# Tuning a minibinder against a Burkholderiales cupin protein

The target is a cupin type-2 domain-containing protein from Burkholderiales. Its site spans a helix, several strands and neighboring loops, including the C-terminal tail.

Target sequence: MNVTRSHEGQTVQVLGDRVTIKLPSDQSTHGLSIVTVHVPPGSGTPCVTHAQEEEVYFVLEGELLMHTPTERHHLQAGDMVHLPPLTPHGYRNPGEQPACFLAWTVGGPMDRFFVKMAESVHELPRDLDRMQAVMAEHGVECVS

Starting 67-residue minibinder: DDDDDDDDDDDERRRRRQLRFLIAVAKFELINEAYDPNDHDPHELPFDEEEVRRIAEERYEEYLRQQ

Every structure and binding effect described here is computed rather than measured. Each variant is made from, and compared with, the best design so far, called the incumbent.

## 1. L22V

What happens when L22V shortens a side chain in the binder's first helix?

The edit is predicted to impair binding. Binder Leu22 rests against target Leu128, whereas valine finds no lasting contact, probably for lack of reach. The binder shifts, and its Gln18 loses both target Leu128 and a hydrogen bond to target Asp129.

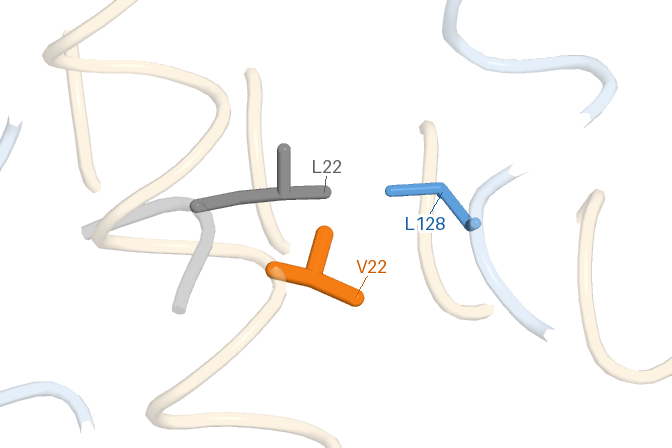
L22V beside target Leu128, with the old side chain gray, the new one orange and the target blue. Dashes in these pictures mark polar contacts in a single prediction; some don't hold up in repeat predictions, and the text doesn't count them.

## 2. F28V

Does the first helix accept a small, branched residue through F28V?

The change is computed to be unfavorable. Binder Phe28 lies against target Gly44, Thr45, Pro46, His67 and Arg92. With valine, the binder cannot be placed reliably, perhaps because valine gives up surface without offering a polar group in return.

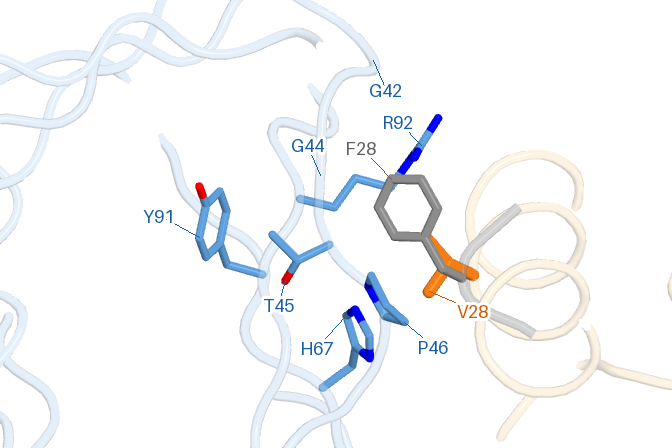
F28V among target residues including Thr45, Pro46, His67 and Arg92.

## 3. A24I+Y63H+Q66K

How does A24I+Y63H+Q66K, spread over both binder helices, fare?

The modelled interface deteriorates sharply. In the incumbent, Ala24 touches target Ser144, Tyr63 covers target Pro125 and Leu128, and Gln66 hydrogen-bonds to the target's Arg126 backbone. The variant has no dependable bound arrangement, and no single edit can be blamed.

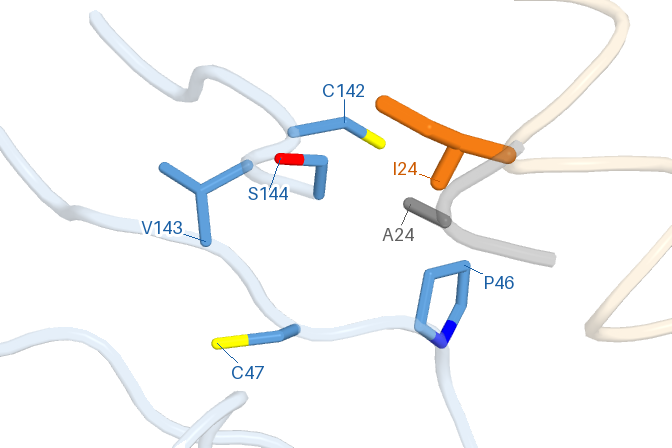
A24I near target Pro46, Cys142 and Ser144.

## 4. F28L+E29D+R59V

What comes of F28L+E29D+R59V, which also alters both helices?

Together these edits are predicted to impair binding. Binder Leu28 keeps target Thr45, His67 and Arg92 but loses Gly44, Pro46 and the backbone hydrogen bond to Arg92. Binder Asp29 makes no persistent contact, while Val59 settles against target Pro125. Their separate effects remain unknown.

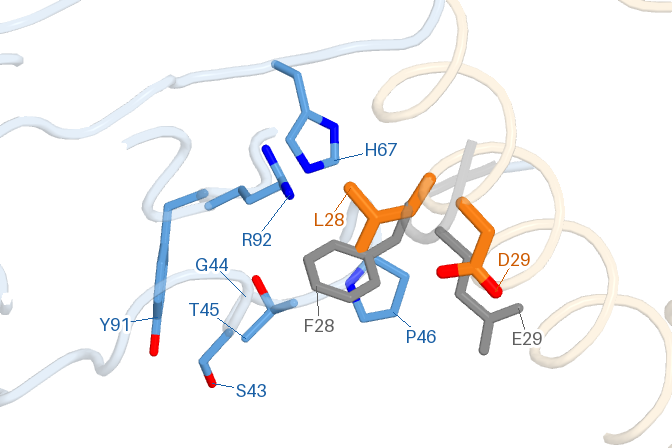
F28L+E29D near target Thr45, Pro46, His67 and Arg92.

## 5. E29R

Does reversing a first-helix charge with E29R matter?

It is computed to be strongly unfavorable. Binder Glu29 only grazes target Arg92, yet arginine leaves the binder's placement uncertain. Repulsion between the arginines is plausible, though so faint a contact does not establish the cause.

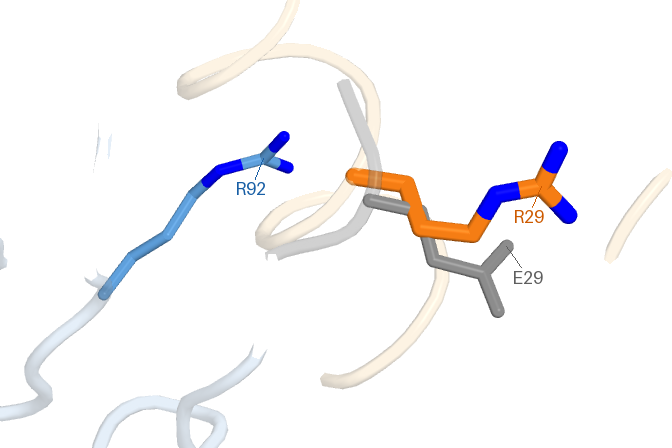
E29R next to target Arg92.

## 6. F47L

Can leucine stand in for phenylalanine in the binder's loop, as in F47L?

The modelled interface deteriorates. Binder Phe47 leans on target Pro69, a contact leucine does not maintain. Aromatic faces pair well with proline rings, which may explain the loss. The hydrogen bond from binder Phe28's backbone to target Arg92 also disappears.

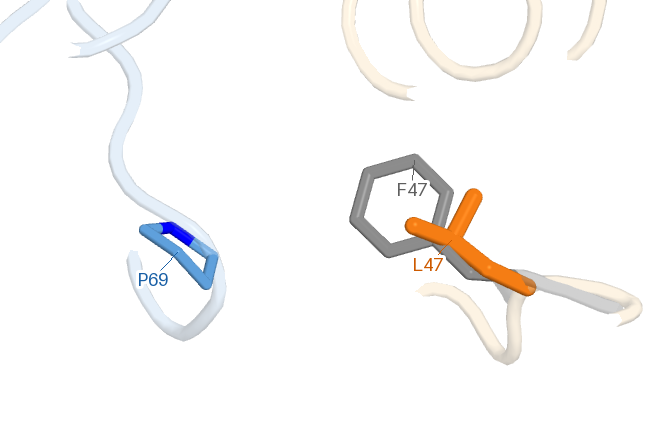
F47L beside target Pro69.

## 7. R17A

What if R17A removes a positive charge from the first helix?

This is predicted to impair binding. Binder Arg17 merely brushes target Asp129 and Gln132, while Ala17 hydrogen-bonds to Gln132 through its backbone. Nearby contacts reshuffle, with binder Phe21 trading target Gln132 for Leu124. These mixed changes offer no clear explanation.

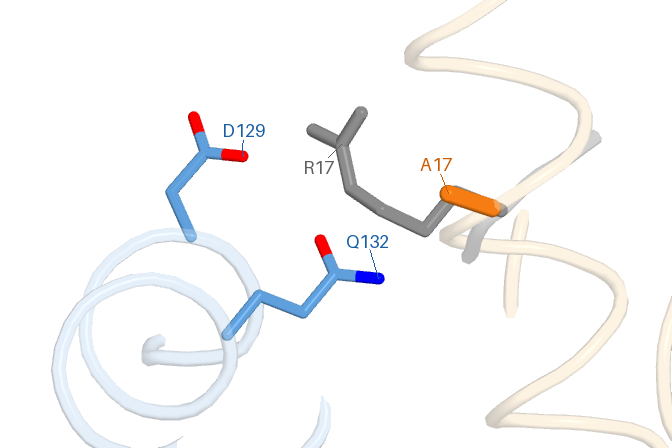
R17A near target Asp129 and Gln132.

## 8. L45F

How does a larger loop residue perform in L45F?

Predicted binding is essentially unchanged, so the incumbent stays. Binder Leu45 runs along target Pro69 through Arg72, but phenylalanine meets only Arg72. That broader contact may be dispensable, or offset by a new hydrogen bond from binder Arg17's backbone to target Gln132.

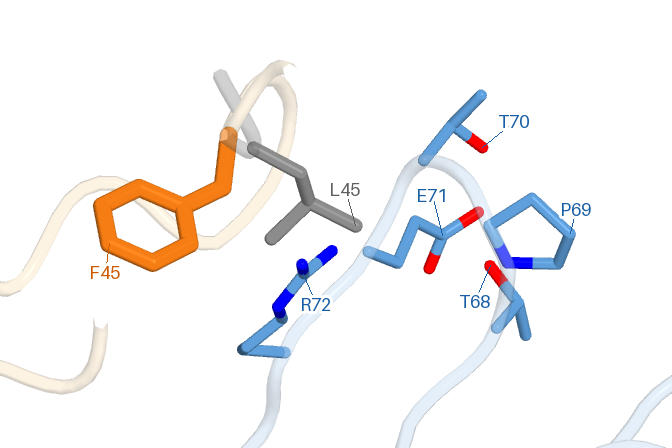
L45F alongside target Thr68 through Arg72.

## 9. F28T

Does the first helix benefit from a hydroxyl through F28T?

The edit is computed to be unfavorable. Binder Thr28 retains target Pro46 and His67 and adds a side-chain hydrogen bond to Arg92, but loses the ring's contacts with Gly44 and Thr45. The new bond apparently does not repay the lost packing.

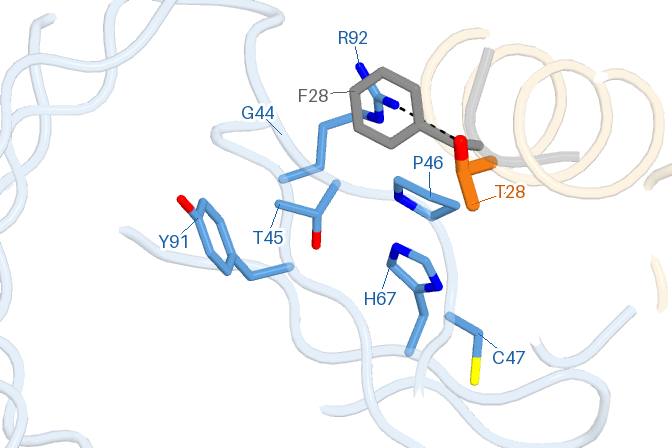
F28T with target Thr45, Pro46, His67 and Arg92 nearby.

## 10. R20Y+P42K+Y63R

What follows when R20Y+P42K+Y63R changes both helices and the loop?

The combination is predicted to impair binding severely. In the incumbent, Arg20 touches target Cys142, Pro42 shares a backbone hydrogen bond with target Arg72, and Tyr63 lies over target Pro125 and Leu128. No trustworthy complex emerges for the variant. Variant 3 also replaces Tyr63, making its loss a suspect, but neither variant isolates it.

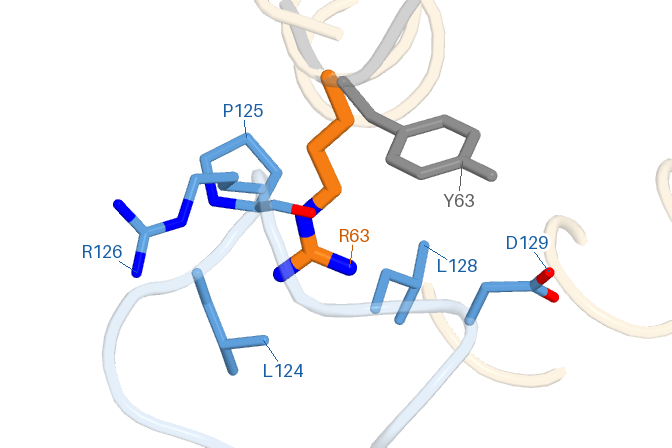
Y63R overlaid on the earlier design's pose, near target Pro125, Arg126 and Leu128.

## 11. Q67M

Does Q67M at the binder's C-terminus make a difference?

The modelled interface deteriorates. Binder Gln67 hydrogen-bonds to the backbone of target Arg126. Methionine lacks the amide for that bond and stays largely off the target, a likely source of the penalty. Binder Phe28's backbone also loses its bond to target Arg92.

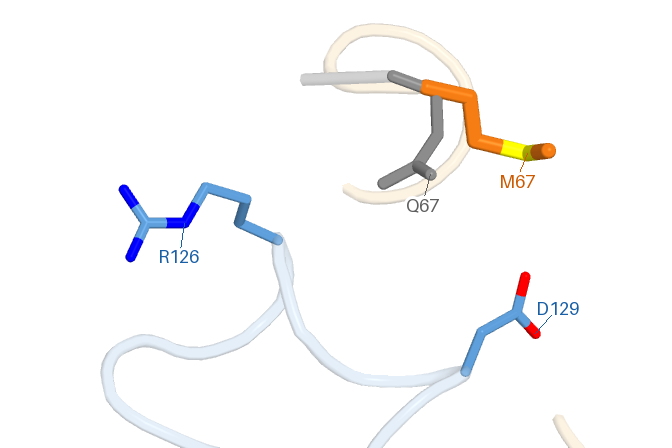
Q67M near target Arg126 and Asp129.

## 12. E29F

How does the first helix take an aromatic ring through E29F?

The swap is computed to be highly unfavorable. It removes the carboxylate near target Arg92, and the binder no longer docks convincingly. Since phenylalanine is neutral, charge repulsion cannot explain both this result and E29R. Lost negative charge or added bulk could.

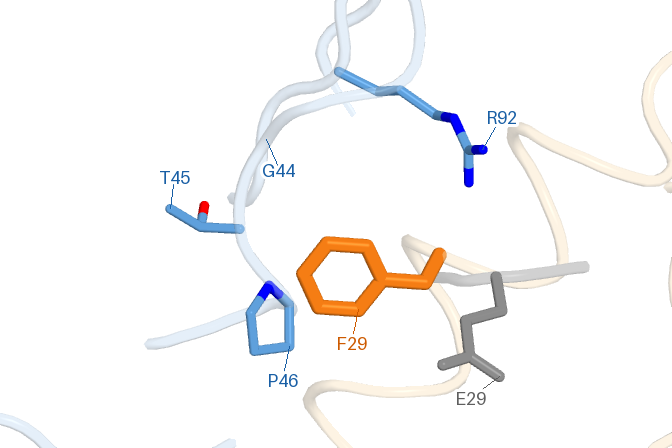
E29F overlaid on the earlier design's pose, near target Gly44, Thr45, Pro46 and Arg92.

## 13. F21I

What does F21I achieve by replacing a first-helix ring with a branched chain?

It is predicted to improve binding, and this variant becomes the incumbent. Binder Ile21 gives up target Pro46 but keeps Leu128, Met131, Gln132, Met135 and Cys142. Binder Ala24 now meets target Cys142, and binder Tyr60 reaches target Leu128. Although some neighboring contacts lapse, the compact hydrophobe may let the helices seat better.

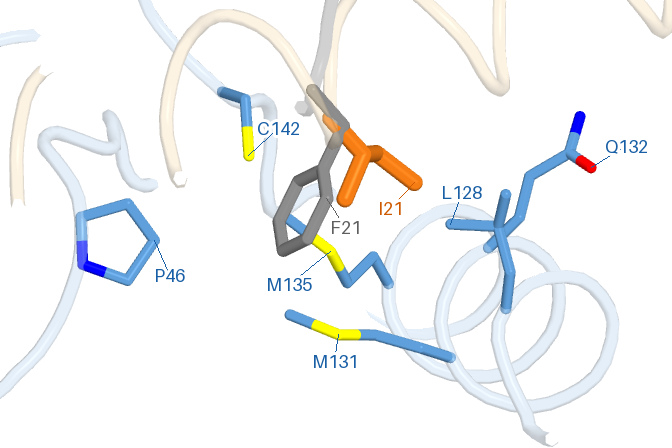
F21I among target Pro46, Leu128, Met131, Gln132, Met135 and Cys142.

## 14. Q18W+V25F+R59I

Does more hydrophobic surface on the helices help in Q18W+V25F+R59I?

The computed effect is about neutral, and the edits are not kept. Binder Trp18 lies against target Leu128 and Asp129, while Ile59 remains peripheral. Binder Phe25 extends beyond valine's contact with target Pro46 to Leu124, Leu128 and Met131. However, binder Ile21 loses Leu128 and Met131, so the new packing seems mainly to replace the old.

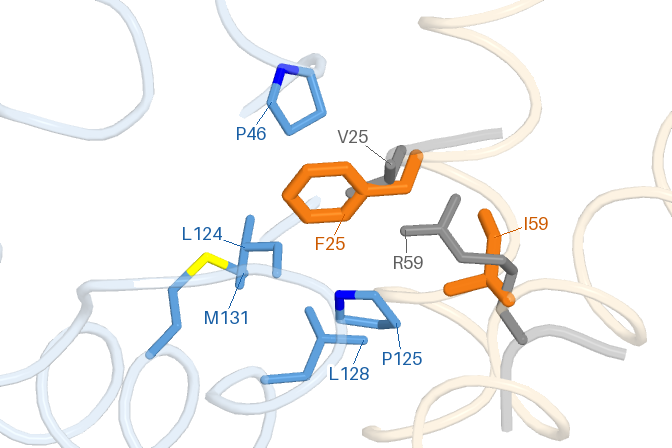
V25F+R59I near target Pro46, Leu124, Pro125, Leu128 and Met131.

## 15. F28S

What about a small, unbranched polar residue in the first helix, with F28S?

The modelled interface improves, and F28S joins F21I in the incumbent. In place of the ring's packing, binder Ser28 hydrogen-bonds to target His67, Arg92 and the Thr45 backbone. Binder Asn32 also gains target Asn93 and Pro94. Valine and leucine have no hydroxyl for this network, and threonine's methyl may hinder it. Those variants lack F21I, however, so the comparison is imperfect.

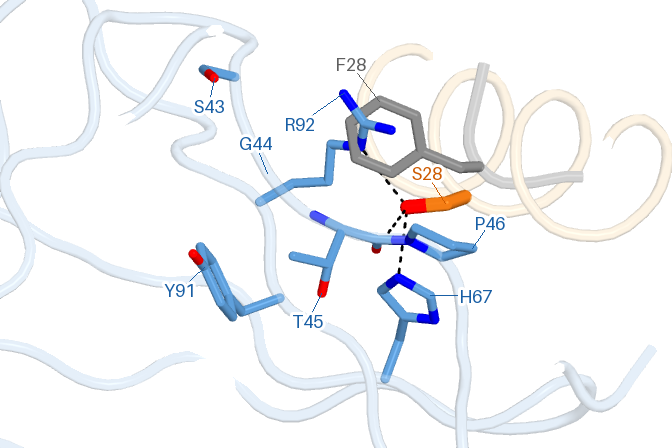
F28S among target residues including Thr45, His67 and Arg92.

## 16. K27R+N32L+H43P

How does K27R+N32L+H43P, in the first helix and loop, compare?

The set is computed to be favorable and is carried forward. Where binder Lys27 only skims the target, Arg27 rests on target Pro69 and hydrogen-bonds to the Ser144 backbone. Binder Leu32 gives up asparagine's bond to target Asn93 but adds Gly42 to its contacts with Arg92 and Pro94. Binder Pro43 drops histidine's contact with target Glu71, while binder His40 and Asp41 engage target His74 and Arg72, respectively. Proline may reshape the loop, but the credit cannot be divided.

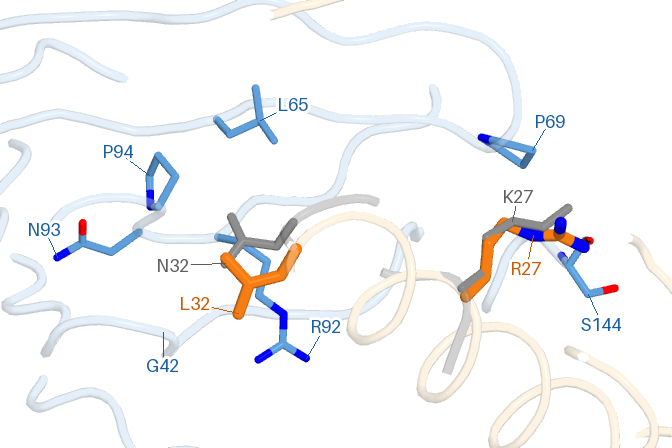
K27R+N32L near target Gly42, Pro69, Arg92, Pro94 and Ser144.

## What does this target want from a binder?

The best design carries F21I+K27R+F28S+N32L+H43P. Its interface is confidently modelled, and it is predicted to bind far better than the start.

Final sequence: DDDDDDDDDDDERRRRRQLRILIAVARSELILEAYDPNDHDPPELPFDEEEVRRIAEERYEEYLRQQ

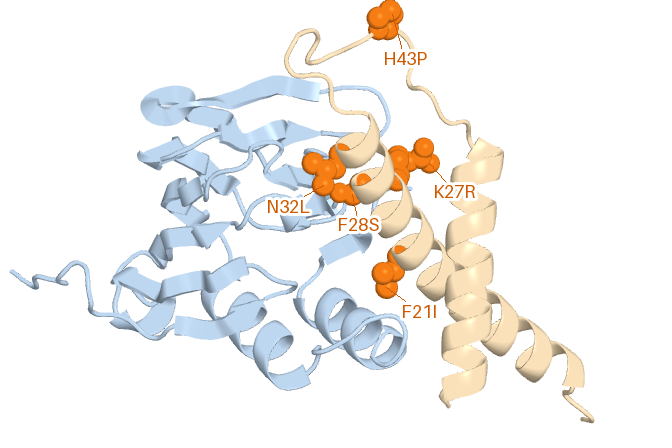
The whole final complex, with the target pale blue, the binder pale orange and side chains that differ from the start as orange spheres.

Against the target helix bearing Leu128, Met131 and Met135, the predictions favor aliphatic binder residues: isoleucine at 21 and leucine at 22. At binder position 28 they favor serine, bonding to target Thr45, His67 and Arg92. Binder Arg27, Leu32 and Pro43 are favored as a group. The binder's Tyr63 and Gln66 cover the target loop at Pro125 and Arg126 and seem worth preserving, though neither is tested alone.

The predictions also favor keeping binder Arg17, Phe47, Gln67 and especially Glu29, despite their sparse contacts. They argue against arginine or phenylalanine at 29, valine at 22, and valine or threonine at 28. Extra aromatic bulk at 45, or at 18 and 25 alongside R59I, brings no predicted gain.